# Nanobody design against a VRR-NUC domain protein

The target is a VRR-NUC domain-containing protein, possibly just one domain of it.

Target sequence: MKESEVQRKITLQLEKRGWIVVKLIKTTMNGIPDLMALKDGKTVFIEVKTDNGVTSELQKFRHEKLRSQGFAVYVCTSFDEISLFF

Starting nanobody: QVQLVETGGGLVQTGGSLRLSCKASGRTFSLANVGWFRQAPGKERDFVAKIRLVDGSTTYADSVKGRFTISRDNASNMVYLLMNNLKPEDTAVYYCAASYRLSLRLTGTKYFDYWGQGTQVTVSS

A model of the two together, with the target as the first chain:
Amino acid sequence: MKESEVQRKITLQLEKRGWIVVKLIKTTMNGIPDLMALKDGKTVFIEVKTDNGVTSELQKFRHEKLRSQGFAVYVCTSFDEISLFF
Amino acid sequence: QVQLVETGGGLVQTGGSLRLSCKASGRTFSLANVGWFRQAPGKERDFVAKIRLVDGSTTYADSVKGRFTISRDNASNMVYLLMNNLKPEDTAVYYCAASYRLSLRLTGTKYFDYWGQGTQVTVSS
């Protein structure tokens, strides 16, 4: 399954659970996660990878910066992997 | 930054048991999987077992299934590897490793973000 198809499925599932989901397509930051989920004052970032996908050094850097500010960043291949966090 | 420290290695007879411990410290939220790899002299670092922290789901290498048990204590940030019925071929340096990747299927070293310094396990005949 392609990353874009997984992103769409995650978006639909989170929206059903009351989350606002923003796909981060064009930002001022390189390496930003694919999705930003918002609910009840919480922000959660989601990076989607295929099974064989490796997180790049730029992505690792950006993820660590986000985590240092207290934001969760999940790296997953499907909604089932992250469903317990939502 | 996450730090991983292994303890519990040592010398044990064939058929014996040993429990390894891994303490995670630092910014450990969002970690997905913690597991164990081992490296025998002259060999590559091989996957042993991992546990997904959120739900306790486990993955084992075929060579250790039925003999080794991985477990977690989230309150103490500890992960344990109970090794039973040890064999000389289990002799290796055992490394704790942590991953942000949530997949249970990914067992290659390239998917793990943090590594401990290793603890020696020696199984004598």
């Amino acid at each position: 399954m392609k990353e874009s198809e997984v992103q769409r499925k995650i978006t639909l599932q989170l929206e059903k659970r009351g989350w606002i989901v923003v796909k981060l397509i064009k930002t001022t930051m390189n390496g930003i996660p694919d999705l930003m989920a918002l609910k009840d004052g919480k922000t959660v970032f989601i990076e989607v990878k295929t099974d064989n996908g490796v997180t790049s050094e730029l992505q690792k850097f950006r993820h660590e910066k986000l985590r240092s500010q207290g934001f969760a960043v999940y790296v997953c291949t499907s909604f089932d992997e992250i469903s317990l966090f939502f | 930054q996450v730090q991983l420290v292994e303890t519990g290695g040592g010398l044990v007879q064939t058929g014996g048991s040993l429990r390894l411990s891994c303490k995670a410290s630092g910014r450990t939220f969002s970690l997905a999987n913690v597991g164990w790899f081992r490296q025998a002299p002259g060999k590559e670092r091989d996957f042993v077992a991992k546990i997904r922290l959120v739900d306790g789901s486990t993955t084992y290498a075929d060579s250790v299934k039925g003999r080794f048990t991985i477990s977690r204590d989230n309150a103490s940030n500890m992960v344990y590897l109970l090794m039973n019925n040890l064999k000389p071929e289990d002799t290796a340096v055992y490394y704790c490793a942590a991953s942000y990747r949530l997949s249970l299927r990914l067992t290659g070293t390239k998917y793990f973000d943090y590594w401990g310094q290793g603890t020696q396990v020696t199984v004598s005949s």

The site centres on the target's Val73–Cys76 strand, flanked by the Asp51–Thr55 loop and by helices carrying Glu64 and Arg67, and Glu81 and Phe85. Numbering is sequential along each chain, with no antibody scheme applied. All structures and binding outcomes here are computed, not measured. Each variant is built on the current lead and compared with it, and mutations are always in the binder.

## 1. Leu102 and Arg105

In CDR3, glycine goes in place of Leu102 and tyrosine in place of Arg105. The leucine lies against target Tyr74, Glu81 and Phe85 and pairs its backbone with Val75; the arginine forms a salt bridge with target Asp51.

The predicted binding call is a large loss. No reliable complex emerges, plausibly because a hydrophobic anchor and a charge pair go together.

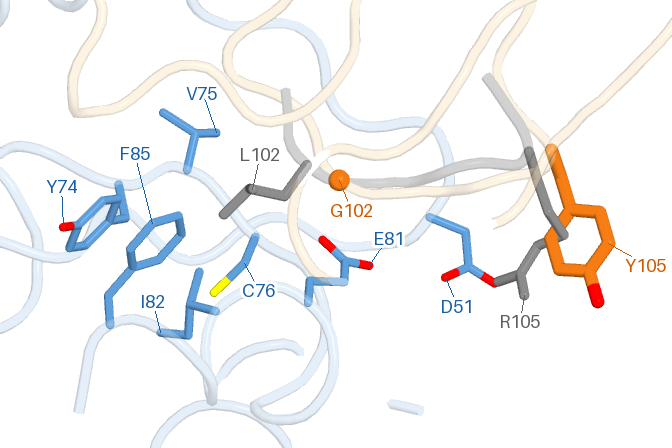
Gly102 and Tyr105 near target Asp51, Tyr74 and Phe85, with old side chains gray, new ones orange and target residues blue. These views use one predicted model apiece and draw its polar contacts as dashes; the text follows the consensus of the predictions, so the two can differ.

## 2. Arg101 and Lys110

This variant has tyrosine in place of Arg101 and glutamate in place of Lys110. The arginine contacts target Lys49 and Val75 and hydrogen-bonds to the Thr50 and Gly53 backbones; the lysine rests on target Val54.

I'd call the pair a big winner for predicted binding, and it becomes the current lead. Tyr101 keeps the Val75 contact and hydrogen-bonds to target Thr55, both backbone and side chain, while Glu110 only grazes target Val54. Binder Phe29 and Ser30 also gain contact with target Ala72. Removing positive charge beside Lys49 may help, though neither mutation is tested alone.

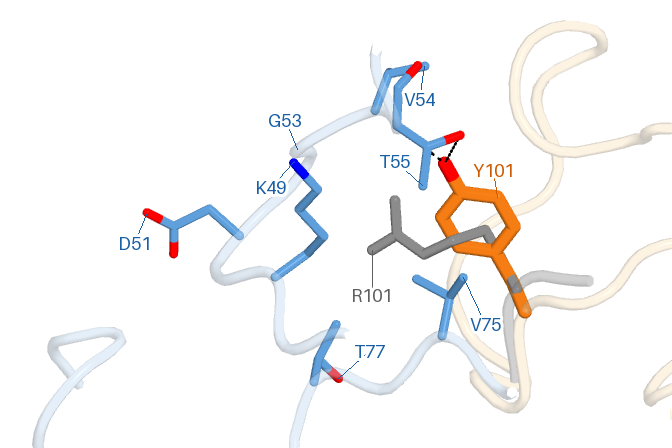
Tyrosine in place of Arg101, with target Lys49, Thr55 and Val75.

## 3. Phe29 and Ser30

CDR1 takes tyrosine in place of Phe29 and leucine in place of Ser30. The phenylalanine covers target Arg67 and Gly70–Ala72; the serine touches Ala72 and hydrogen-bonds to the Val73 backbone.

Bearing these mutations, the binder is predicted to bind much less strongly. Its placement becomes uncertain, perhaps because this patch has little room for larger side chains.

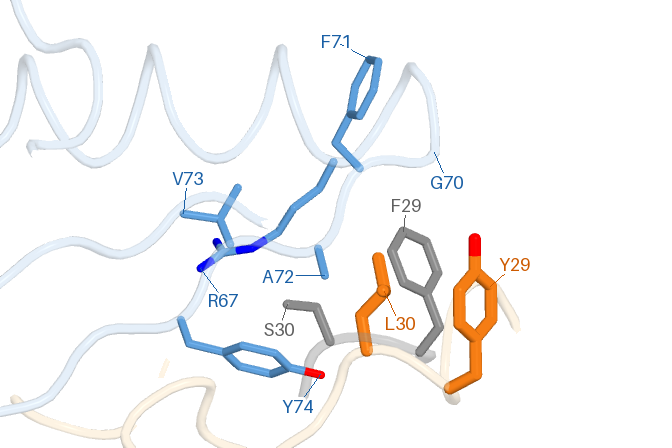
Tyr29 and Leu30 beside target Arg67 and Gly70–Tyr74.

## 4. Tyr111

Phenylalanine goes in place of CDR3 Tyr111, which lies on target Asn52 and Val54 and hydrogen-bonds to the Asn52 backbone.

The computed binding call is a loss. The ring keeps its contacts, but its hydrogen bond disappears, as do those from binder Arg105 to target Asp51 and Asn52. The hydroxyl probably helps hold CDR3 against this loop.

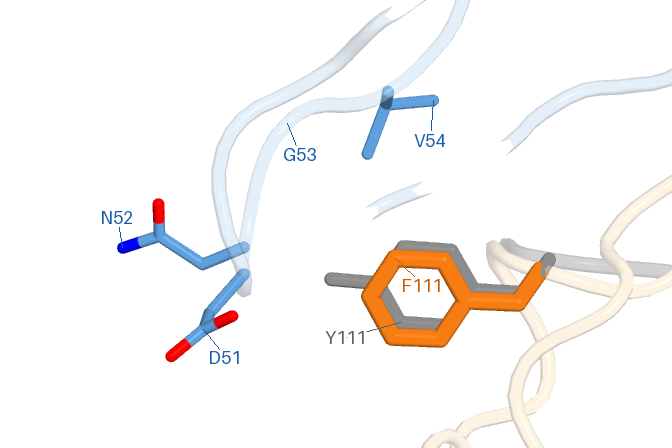
Phenylalanine in place of Tyr111, with target Asn52 and Val54.

## 5. Tyr100 and Leu106

Here phenylalanine stands in place of Tyr100 and threonine in place of Leu106. The tyrosine leans on target Arg67 and pairs its backbone with Val75; the leucine brushes Asp51 and Asn52.

I'd call this a loser for predicted binding. Phe100 preserves both interactions, while Thr106 makes no lasting contact. Binder Arg27 trades its salt bridge with target Glu64 for a Ser68 backbone hydrogen bond, and Tyr101 and Arg105 each lose a hydrogen bond, suggesting a shifted fit.

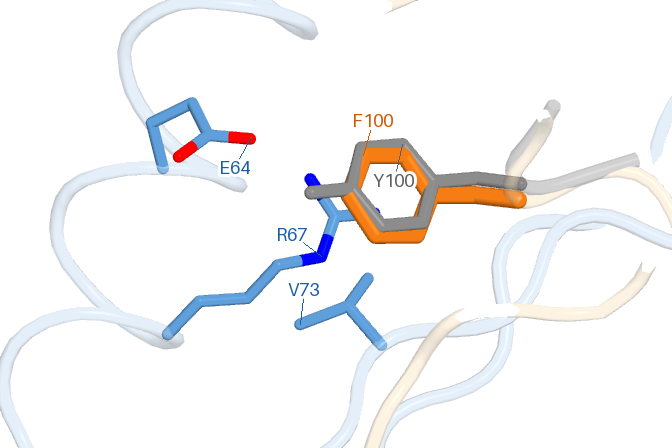
Phenylalanine in place of Tyr100, with target Glu64 and Arg67.

## 6. Asn33 and Tyr101

Isoleucine goes in place of CDR1 Asn33, which has no consistent target contact, and arginine in place of Tyr101, the partner of target Thr55 and Val75.

So mutated, the binder is expected to bind far less strongly. No convincing pose results. That fits a preference for tyrosine at 101, but Ile33 may share the blame.

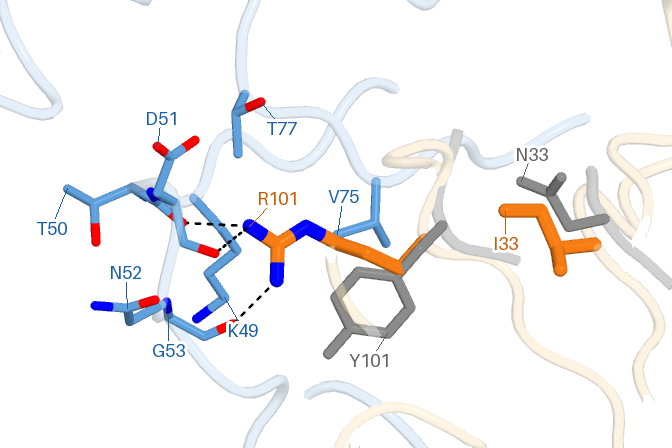
Arg101 and Ile33, with target Lys49–Gly53 and Val75.

## 7. Tyr101 and Tyr111

This variant has valine in place of Tyr101 and glutamate in place of Tyr111. The tyrosines hydrogen-bond to target Thr55 and Asn52, respectively.

The modelled binding call is a large loss. Val101 retains only the Val75 contact, Glu111 forms a salt bridge with target Lys49, and binder Arg105 exchanges its Asp51 and Asn52 hydrogen bonds for one to Thr77. The new charge pair apparently cannot replace two hydrogen-bonding rings.

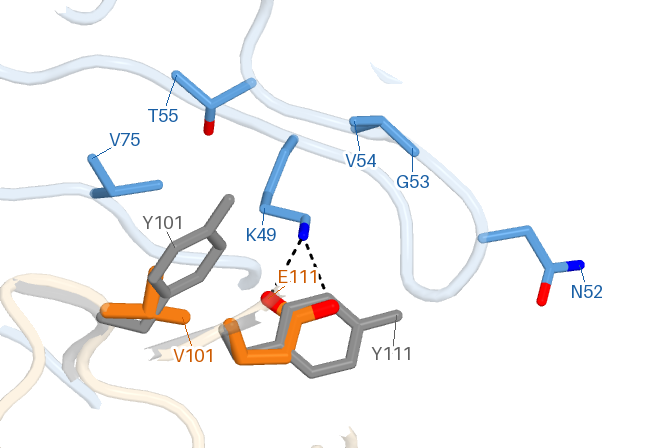
Val101 and Glu111 near target Lys49, Asn52, Thr55 and Val75.

## 8. Ser103 and Gly108

CDR3 takes arginine in place of Ser103, which skims target Thr77 and Glu81, and glutamate in place of Gly108, which has no regular contact.

I'd call the pair a heavy loser for predicted binding. The model finds no dependable pose. Crowding at 103 or lost flexibility at 108 could be responsible.

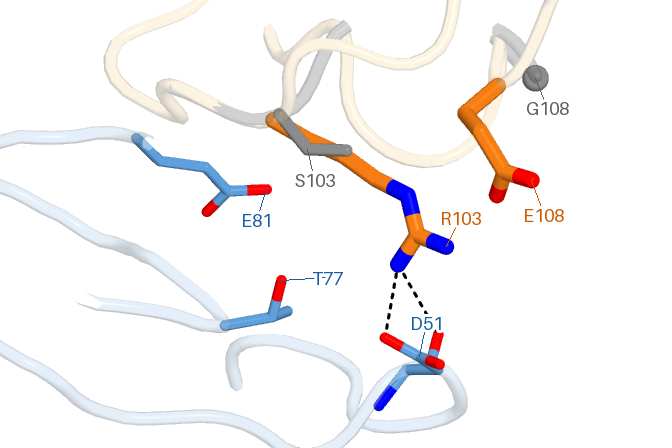
Arg103 and Glu108, with target Asp51, Thr77 and Glu81.

## 9. Phe29 and Ser30

Methionine goes in place of Phe29 and lysine in place of Ser30, the pair covering target Arg67 and Gly70–Val73.

With these mutations, the binder is predicted to bind much more weakly. Met29 loses hold of the target, Lys30 keeps Ala72 without the Val73 hydrogen bond, and binder Arg27 loses its salt bridge. Flexible chains seem poor substitutes for a flat ring and a small neighbour.

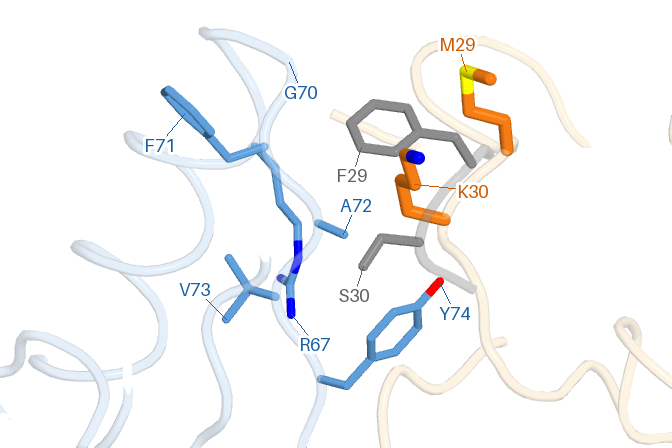
Met29 and Lys30 beside target Arg67 and Gly70–Tyr74.

## 10. Ser103 and Glu110

Here arginine stands in place of Ser103 and lysine in place of Glu110. The old residues lightly touch target Thr77 and Glu81, and target Val54, respectively.

The predicted binding call is a large loss. Arg103 forms salt bridges with target Asp51 and Glu81 and a hydrogen bond to Thr77, while Lys110 settles on target Val54. However, binder Arg105 loses its Asp51 and Asn52 hydrogen bonds, so the two arginines may compete.

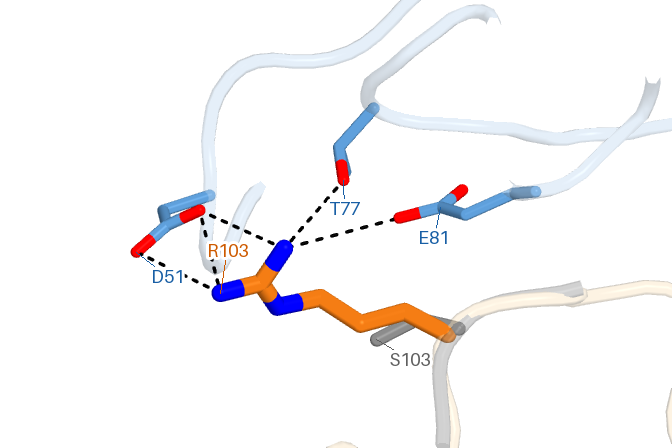
Arginine in place of Ser103, with target Asp51, Thr77 and Glu81.

## 11. Tyr101 and Ser103

Asparagine goes in place of Tyr101, which engages target Thr55 and Val75, and arginine in place of Ser103, at the edge of Thr77 and Glu81.

I'd call this a heavy loser for computed binding. The complex is poorly defined. Asparagine probably lacks tyrosine's reach, and Arg103 may add crowding.

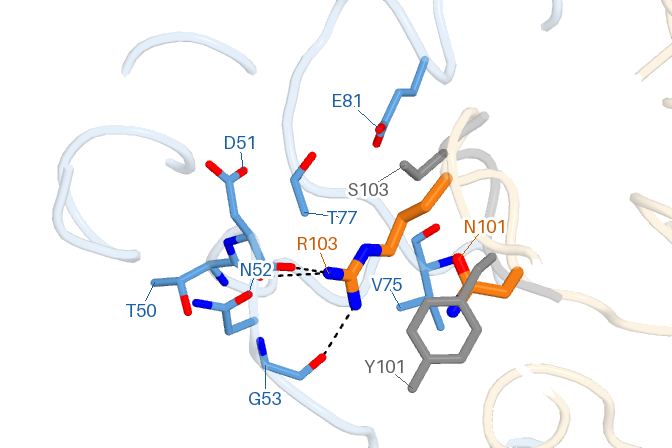
Asn101 and Arg103 near target Asp51, Val75, Thr77 and Glu81.

## 12. Val54 and Tyr111

This variant has tyrosine in place of CDR2 Val54, which contacts target Leu84 and Phe85, and glycine in place of Tyr111, which lies on target Asn52 and Val54.

Bearing both, the binder is expected to bind far less strongly. No credible pose remains. Losing the Tyr111 hydroxyl already costs, so removing the whole ring likely contributes; the effect of Tyr54 is unresolved.

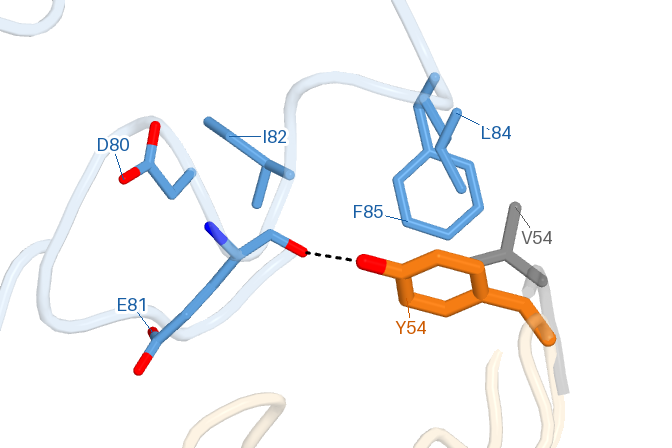
Tyrosine in place of binder Val54, with target Leu84 and Phe85.

## 13. Leu104 and Tyr114

CDR3 takes alanine in place of Leu104, which has no persistent target contact, and lysine in place of Tyr114, which hydrogen-bonds to target Glu64.

The predicted binding call is a gain, making this the current lead. Lys114 forms a salt bridge with Glu64, while Ala104 stays clear. Binder Arg52 gains a hydrogen bond to the target's Glu81 backbone, and binder Val54 leaves Leu84. Charge pairing is a plausible cause, though Ala104 could act indirectly.

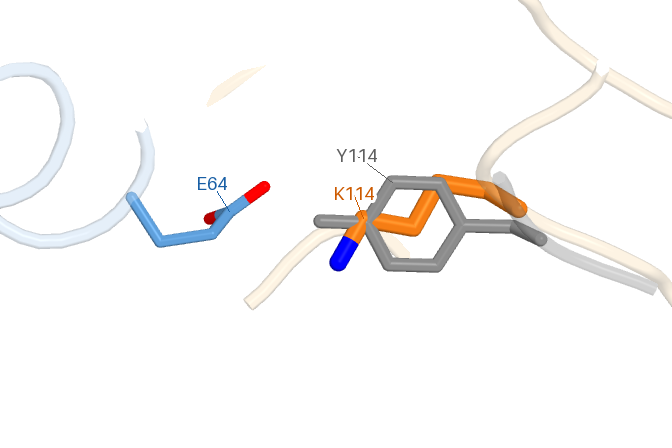
Lysine in place of Tyr114, with target Glu64.

## 14. Ser30 and Tyr101

Alanine goes in place of Ser30, which now touches target Ala72 and hydrogen-bonds to Arg67 and Val73. Asparagine goes in place of Tyr101, which contacts target Thr55 and Val75.

I'd call the pair a heavy loser for predicted binding. Ala30 touches target Ala72 and Tyr74, and Asn101 keeps Val75, but both positions lose their hydrogen bonds, a likely cause.

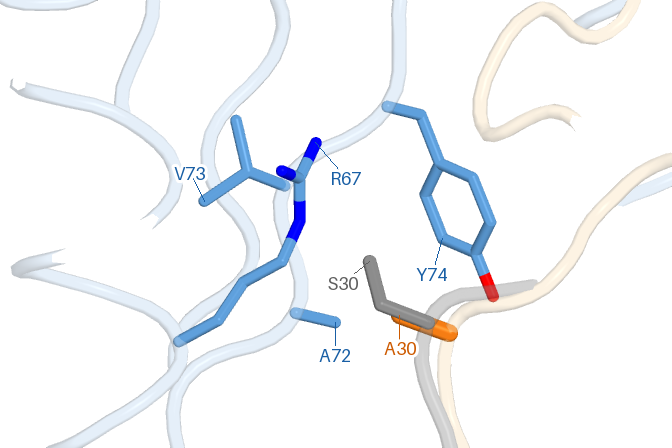
Alanine in place of Ser30, with target Arg67 and Ala72–Tyr74.

## 15. Ala32

Leucine goes in place of CDR1 Ala32, which sits against target Tyr74.

Bearing Leu32, the binder is predicted to bind much less strongly. It no longer docks reliably, suggesting that the space beside Tyr74 is too tight for leucine.

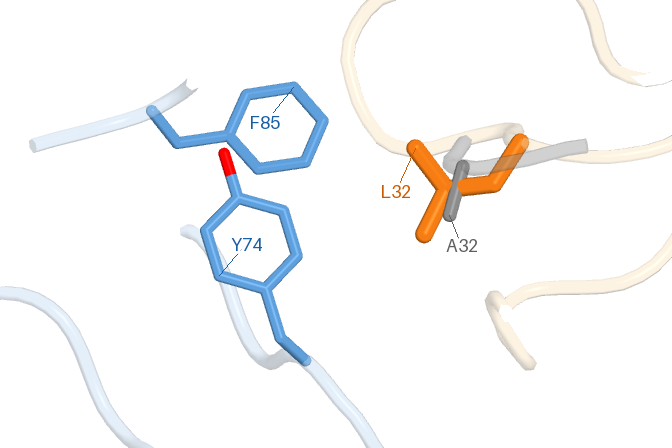
Leucine in place of Ala32, with target Tyr74 and Phe85.

## 16. Val54

Here proline stands in place of binder Val54, which rests on target Phe85.

The computed binding call is essentially no change, and the current lead keeps valine. Proline preserves the contact, so a compact nonpolar side chain seems sufficient.

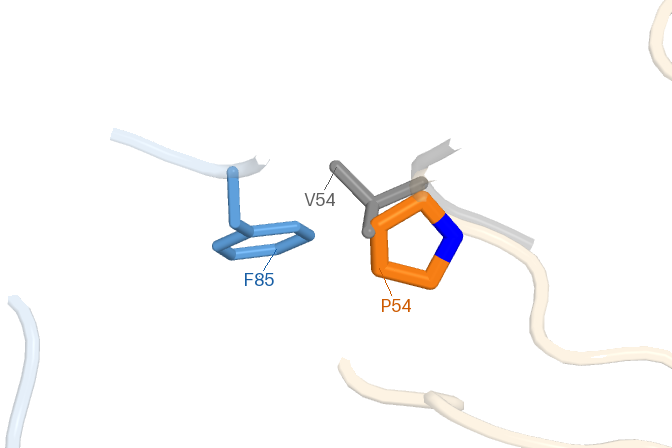
Proline in place of binder Val54, with target Phe85.

## 17. Tyr100 and Leu102

Phenylalanine goes in place of Tyr100, which touches target Arg67 and now hydrogen-bonds to Glu64. Glycine goes in place of Leu102, which lies on target Tyr74 and Cys76. Both old residues pair backbones with Val75.

I'd call this a heavy loser for modelled binding. No trustworthy pose forms. Glycine removes hydrophobic bulk and may loosen the backbone pairing, while phenylalanine cannot hydrogen-bond to Glu64.

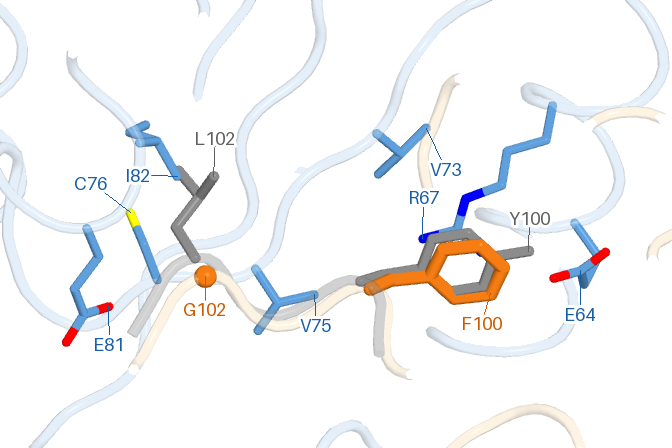
Phe100 and Gly102 near target Glu64, Arg67, Val75 and Cys76.

## 18. Asn33 and Lys114

This variant has isoleucine in place of Asn33, still without a stable contact, and tyrosine in place of Lys114, the salt-bridge partner of target Glu64.

With both mutations, the binder is expected to bind far less strongly. Tyr114 offers Glu64 only a hydrogen bond. Ile33 stays off the target, yet binder Phe29 and Ser30 each lose an interaction, so CDR1 may be disturbed as well.

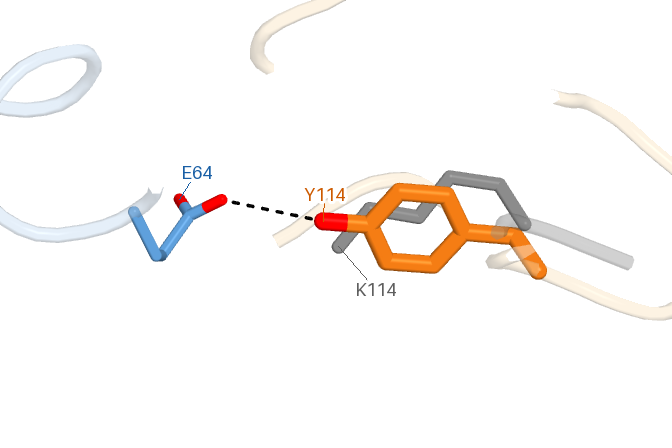
Tyrosine in place of Lys114, with target Glu64.

## 19. Ser57

Alanine goes in place of CDR2 Ser57, which makes no sustained target contact.

The predicted binding call is a gain, and this becomes the current lead. Ala57 also stays off the target. Binder Ala32 and Arg52 gain contact with target Phe85, while Ser30 trades Arg67 and Val73 interactions for Tyr74. The effect looks indirect, and the contacts do not settle its cause.

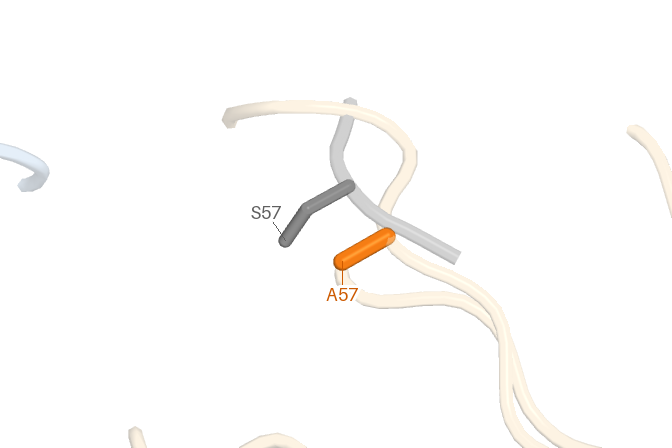
Alanine in place of Ser57, with no target residue near enough to draw.

## What this target wants

The best design carries Ala57, Tyr101, Ala104, Glu110 and Lys114. It is predicted to bind far better than the starting nanobody, with a confidently modelled interface.

Final sequence: QVQLVETGGGLVQTGGSLRLSCKASGRTFSLANVGWFRQAPGKERDFVAKIRLVDGATTYADSVKGRFTISRDNASNMVYLLMNNLKPEDTAVYYCAASYYLSARLTGTEYFDKWGQGTQVTVSS

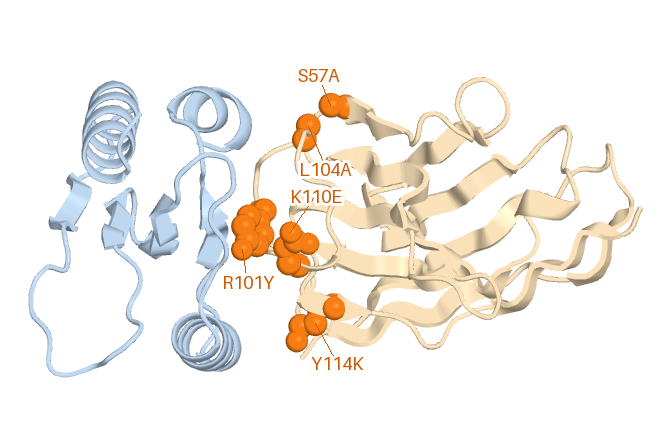
The final complex, with the target pale blue, the binder pale orange and the side chains changed from the start as orange spheres.

The predictions favor a CDR3 that pairs its backbone with target Val75 through Tyr100 and Leu102, with the leucine covering Tyr74, Cys76 and Phe85. They favor tyrosines at 101 and 111, hydrogen-bonding to target Thr55 and Asn52, and positive charges at 105 and 114, facing Asp51 and Glu64.

Outside CDR3, the preferred pattern is phenylalanine at 29 over target Gly70–Ala72, small residues at 30 and 32, a compact nonpolar residue at 54 against Phe85, and alanine at 57.

The modelling argues against leucine at 32 and against removing the Tyr111 hydroxyl. Glycine at 102, arginine at 103, isoleucine at 33 and bulk at 30 also look best avoided, though each is seen only alongside another mutation. New salt bridges bring no predicted benefit in variants that also lose hydrogen bonds to the target's Asp51–Thr55 loop.